# An antibody interface with a protochlorophyllide reductase subunit B-like protein

The target is the light-independent protochlorophyllide reductase subunit B-like C-terminal domain-containing protein from Gammaproteobacteria.

Target sequence: MSDDSALAEANEIDEEVKFAADAAPYIERIPGFVRGVALKAMIAKAKEKGVTLIDGAFMDENNPMK

Starting antibody Fv (heavy chain HC and light chain LC, each numbered sequentially): VH: QVQLQESGPGLVKPSETLSLTCTVSGGSVSDDTSYWGWIRQPPGKGLEWIGSIYSSGSTNYNPSLKSRVTISVDTSKNQFSLKMNSMTAADTAVYYCARNEIIEDPDTGRLVFRSFGYWGQGTLVTVSS VL: QSALTQPPSVSGAPGQRVAISCTGSSALIESELGVHWYQQLPRTAPKLLIYGNSNRDSGVPDRFSGSQSGTSASLVITGLQPEDEADYFCQSYDDNIDGAVFGTGTKVTVL

Computed backbone of the complex, before any changes:
């Protein structure tokens, strides 16, 4: 799965909240078998904060993969 | 409060299929930030992960058991289930259902994997000879 | 490698410190999902103590702590109490099987 594929799949999850291109490296680090659950949790957190675009900085601050 | 309760037969004949159900209350099996697992423990022995199911319907199974295990979800009953074929005496164990979740660390605000934070009380399954 | 090894038993007197090691491959111990610890009292379900290497679950006394360094994780119990006599399991996730791996278990005895 290429970098563009992982980001494209992530951007199919929610109608309103999207991931920016610089979030892609963070998405790829999430183990595949829990990636869906982790991205849905990131989207839920973005909605709580009124954020509609999850960029690399948001991922770096909130992402469970560190 | 999320609570989990296993149900099913306590006695299974050799070569037959085990069928167990976990009923979830205080939460939903469709929760997108949670996933659900089955774990077993032979008497006096350690814990063995059997498999997990996600809200998408995807499953992952312990490779040593994969050929005989099916985990499924029934959203209308708020339940998930385990079927294990070809039972033998070695499969005698307490069977647990459990919930994994991603939560927010209250101190840092970061998301964290909590792992198996909620467990059913367990149900003993004996395979008679 | 899908094994997490723990000592079969450790013991201590009330008030003392005990440590339980959990060792395995770097993939298991350095898992991005962390190492988790459970207490199992006799004839009860496991109870989560520590998640993500070092986070105490709600209601767990601060005398329980977890850490991870290199190819080892550790659970430490300070101020050992009689009610701490139980089995303890570590647990991690293995990307090669897309699933959970439990440690071999440690019986803690309070003398």

Every structure and binding effect here is a computer prediction, not a measurement.

## The surface around target F33 and V34

Problem: How does HC Y35I/F113W compare with the starting design?

Solution: It is predicted to bind better and becomes the current lead. HC I35 keeps the tyrosine's contacts with target V34 and V37 and adds F33. HC W113 holds on to target V34 but trades P64 and M65 for F33. HC S52 also reaches target F33, and LC D98 hydrogen-bonds to its backbone. Enclosing this hydrophobic ring probably helps, though neither mutation can be credited alone.

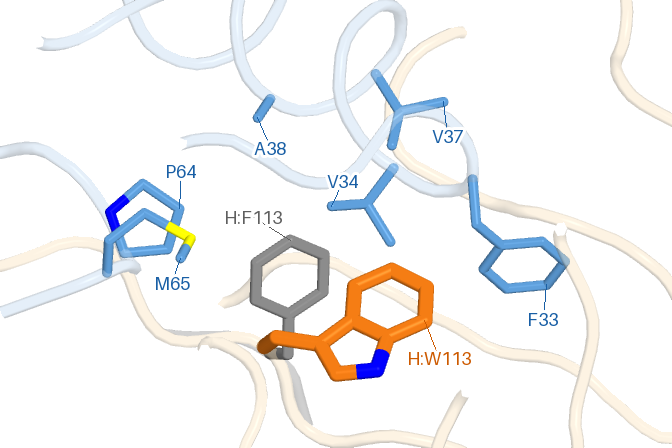
HC F113W is shown with the old side chain in gray, the new one in orange, and target F33, V34, V37, A38, P64 and M65 in blue. Throughout, dashed lines are the polar contacts of just the one model drawn; a bond that most other predictions lack is treated as absent in the text.

Problem: What does HC N60L with LC L33R do to the current lead?

Solution: Predicted affinity falls sharply. HC L60 rests against target F33, which the asparagine only grazes, but LC Y93 loses that ring. LC R33 keeps target V34 and exchanges P31 for M65. A charge among these nonpolar residues may be costly, although the HC mutation could share the blame.

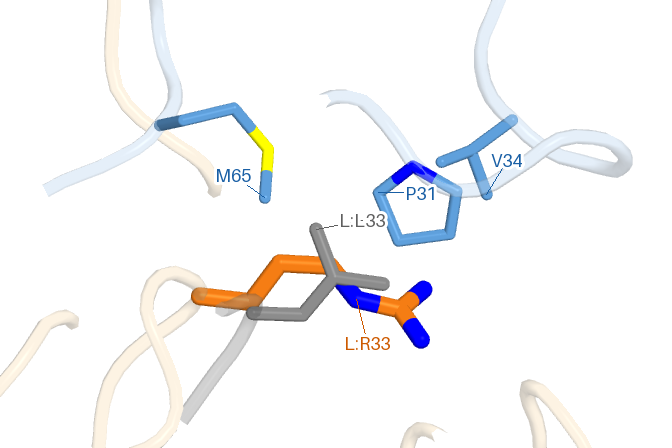
LC L33R is shown with target P31, V34 and M65.

## HC CDR3 and the region around target K45

Problem: How does HC E101D/E104L fare?

Solution: It ranks far worse and is dropped. HC position 101 has no stable target contact with either acid. HC E104 forms a salt bridge with target K45, which leucine merely brushes, and HC L111 loses its backbone hydrogen bond to target N62. Losing the charge pair seems to outweigh any relief of repulsion from nearby target E48.

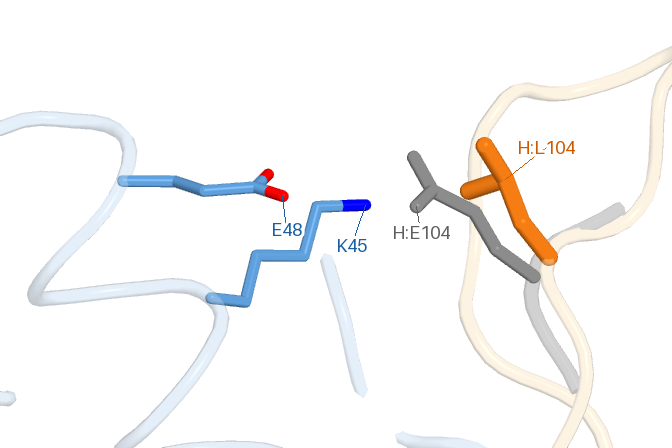
HC E104L appears beside target K45 and E48.

Problem: What follows from HC I102G/E104D?

Solution: This variant is a poorer predicted binder. Glycine removes the packing of HC I102 against target V37, A38 and A41. HC D104 keeps the negative charge but loses the salt bridge to target K45, presumably because it is shorter. Either loss could explain the result.

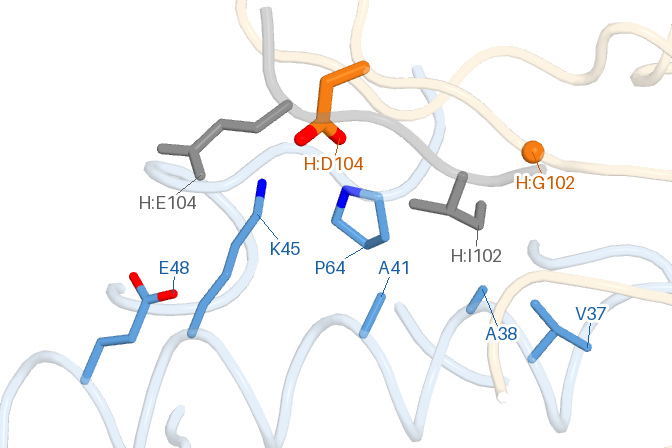
HC I102G/E104D is drawn with target V37, A38, A41, K45, E48 and P64.

Problem: Where does HC R110I/L111Q rank?

Solution: It ranks worse than the current lead. HC R110 hydrogen-bonds to the backbone of target D60, E61 and N63, whereas isoleucine only lies against K66. HC L111 sits among target A41, M42, K45 and P64, and glutamine retains just P64. A polar amide probably suits this largely hydrophobic site poorly, but the step does not separate the two mutations.

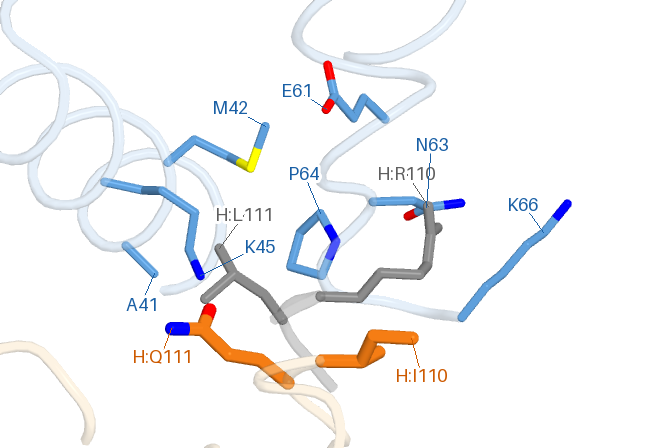
HC R110I/L111Q is shown with target A41, M42, K45, E61, N63, P64 and K66.

## Loops facing target P31, K40 and the C-terminal stretch

Problem: What is the effect of HC Y54L with LC L33Y/D95N?

Solution: Predicted affinity is lower. HC L54 contacts target F33 and V37 but lacks the tyrosine's hydrogen bond to the F33 backbone. LC Y33 adds target M65, while LC position 95 still only skims target P31. Elsewhere, HC I35 loses target F33, and HC L111 loses target K45 and N62. Together these losses may outweigh the new contacts.

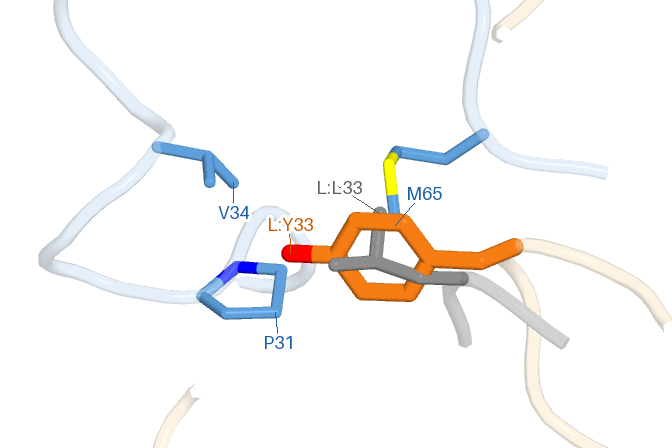
LC L33Y appears with target P31, V34 and M65.

Problem: How does HC D32E perform alone?

Solution: It ranks about the same and is not kept. Glutamate still lies against target K40 but does not form the aspartate's salt bridge, suggesting that this charge pair contributes little.

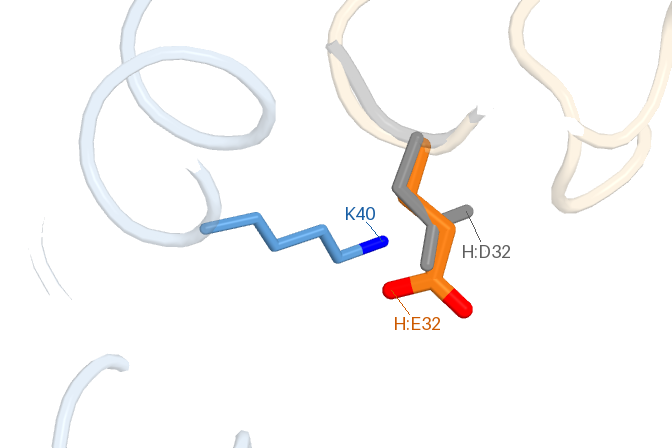
HC D32E is drawn beside target K40.

Problem: What happens with HC R110K?

Solution: Predicted affinity is essentially unchanged, so the current lead stays. Lysine keeps the contact with target E61 but gives up the hydrogen bonds to the D60, E61 and N63 backbone. Those bonds appear dispensable, at least while a long, positive side chain remains.

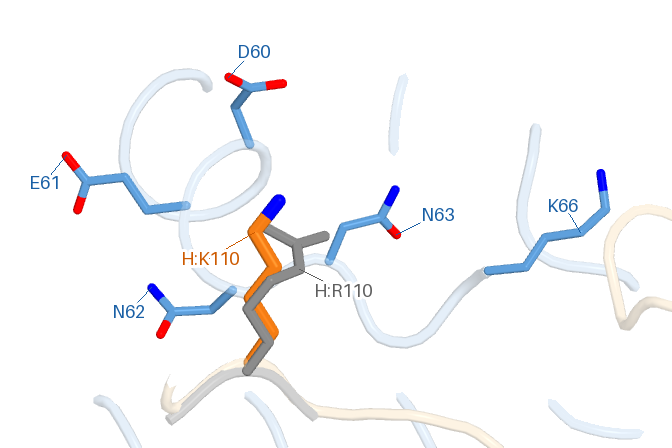
HC R110K is shown with target D60, E61, N62, N63 and K66.

Problem: How does HC D32R with LC G99L compare?

Solution: It is predicted to bind about as well and is set aside. HC R32 still contacts target K40, now with like charges close together, and LC position 99 hardly reaches target F33 with either residue. HC W49 gains target F33 as HC S52 loses it. Unless these shifts mask a penalty, charge at HC position 32 seems unimportant.

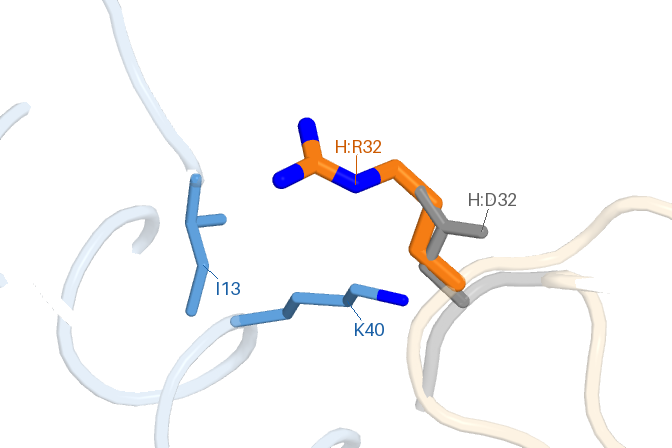
HC D32R appears with target I13 and K40.

Problem: What does HC D32E/N100G with LC L33M do?

Solution: Predicted affinity rises, and this becomes the current lead. LC M33 keeps the leucine's contacts with target P31 and V34 and adds F33 and M65. HC G100 gives up a marginal contact with target F33, and HC E32 again touches target K40 without a salt bridge.

Because HC D32E alone is neutral, the other mutations are likelier causes. Flexible, nonpolar methionine may fit where charged arginine and bulky tyrosine do not, but none of them is tested alone, and HC N100G may contribute.

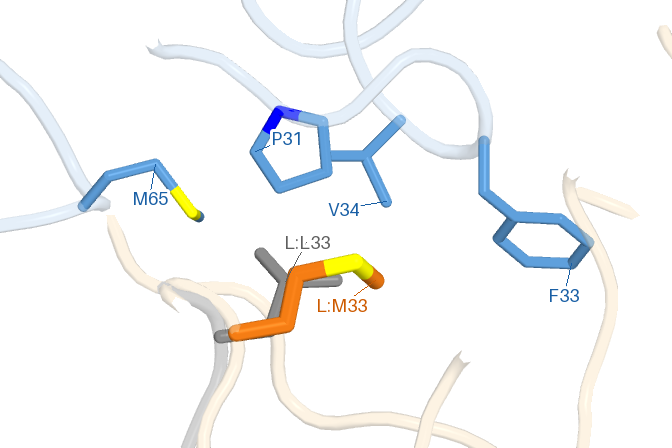
LC L33M is drawn with target P31, F33, V34 and M65.

## Both CDR3 loops along target P31 to K45

Problem: Where does HC I102V with LC D98E rank?

Solution: It ranks roughly level with the current lead and is not adopted. HC V102 keeps target V37 and A41 but loses A38. LC D98 rests on target G32, whereas glutamate only grazes G32 and F33. LC M33 also loses target M65. None of these lost contacts appears decisive.

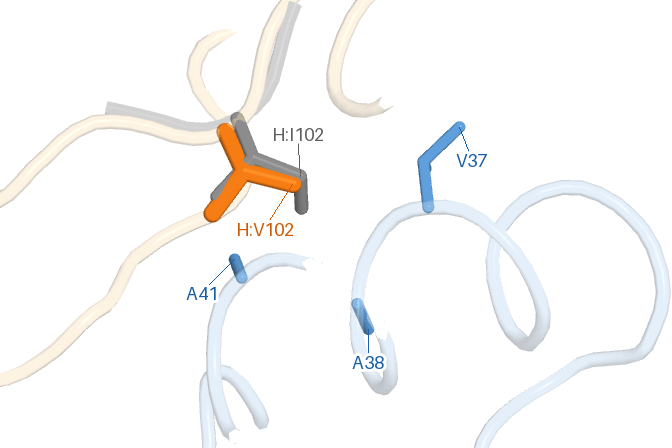
HC I102V is shown with target V37, A38 and A41.

Problem: What is the effect of LC Y93M?

Solution: The variant is a better predicted binder and takes over as the current lead. Tyrosine contacts only target F33, while methionine spans P31, F33 and V34. Elsewhere, HC Y54 gains target V37, LC M33 gains target P64, and LC N53 gains target K66. This step isolates one mutation, and its benefit plausibly comes from a pliable side chain following the hydrophobic surface more closely than a rigid ring.

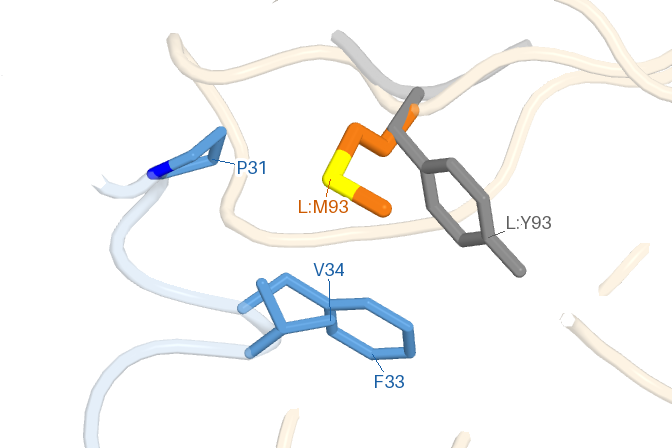
LC Y93M appears with target P31, F33 and V34.

Problem: How does LC D98N fare?

Solution: Predicted affinity holds about steady, and the aspartate stays. Asparagine keeps the contact with target G32 and adds a hydrogen bond to the F33 backbone. Such a bond may do little more than replace one made with water.

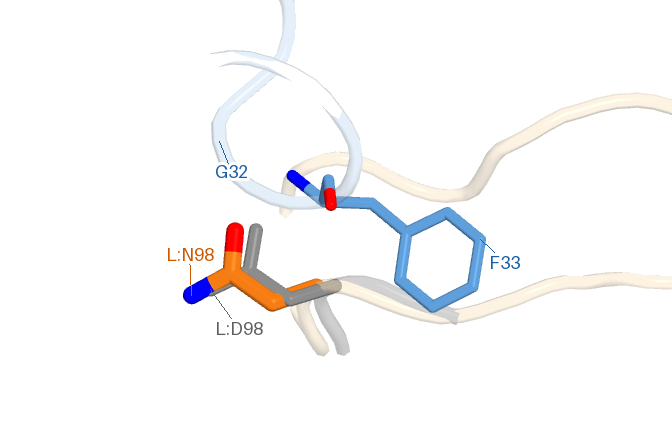
LC D98N is drawn beside target G32 and F33.

Problem: What does HC I102V do by itself?

Solution: It ranks about the same, leaving the current lead in place. Valine retains target V37 and A41 but loses A38 and P64. Set beside the earlier glycine variant, this suggests that the retained contacts are the ones that matter.

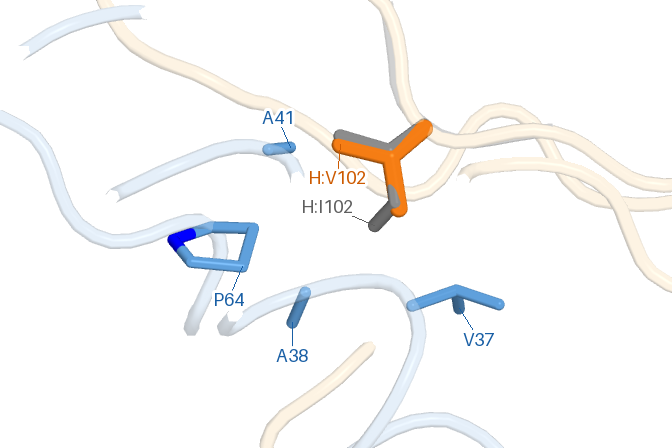
HC I102V is shown with target V37, A38, A41 and P64.

Problem: What follows from HC E104R with LC G34A/G99N?

Solution: It is predicted to bind far worse and is discarded. In the current lead, HC E104 pairs with target K45, while LC G34 and G99 lightly brush target K66 and F33, respectively. The variant cannot be placed reliably on the target, so its contacts offer no explanation. Arginine might repel target K45, or replacing the glycines might strain the LC loops.

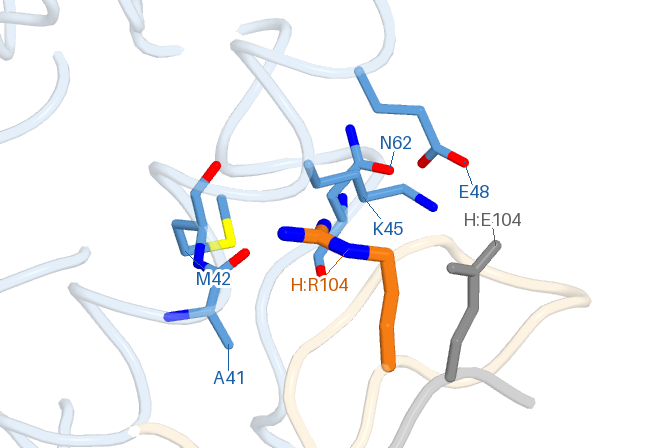
HC E104R is overlaid on the current lead's pose, with target A41, M42, K45, E48 and N62.

## The whole interface

The best design carries HC D32E/Y35I/N100G/F113W and LC L33M/Y93M. It is predicted to bind far better than the starting design, and its interface is modelled with confidence.

Final sequence: VH: QVQLQESGPGLVKPSETLSLTCTVSGGSVSDETSIWGWIRQPPGKGLEWIGSIYSSGSTNYNPSLKSRVTISVDTSKNQFSLKMNSMTAADTAVYYCARGEIIEDPDTGRLVWRSFGYWGQGTLVTVSS VL: QSALTQPPSVSGAPGQRVAISCTGSSALIESEMGVHWYQQLPRTAPKLLIYGNSNRDSGVPDRFSGSQSGTSASLVITGLQPEDEADYFCQSMDDNIDGAVFGTGTKVTVL

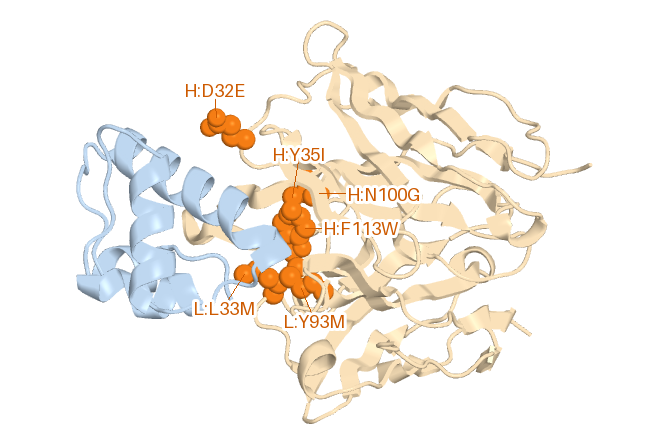
The final complex shows the target in pale blue, the binder in pale orange, and side chains that differ from the start as orange spheres.

The predictions favor close nonpolar packing around target P31, F33 and V34. HC I35, HC W113, LC M33 and LC M93 help supply it, with the clearest evidence for LC M93, while HC Y54 hydrogen-bonds to the target F33 backbone. Farther along the helix, they favor isoleucine or valine at HC 102 against target V37 and A41, leucine at HC 111 against target M42 and P64, and glutamate at HC 104, long enough to pair with target K45.

There appears to be more freedom at HC 32, HC 110 and LC 98, where conservative mutations leave predicted affinity little changed. The choices to avoid are inferred from combined mutations: a charged or bulky aromatic residue at LC 33, glycine at HC 102, a polar residue at HC 111, and anything that shortens, neutralizes or reverses the acid at HC 104.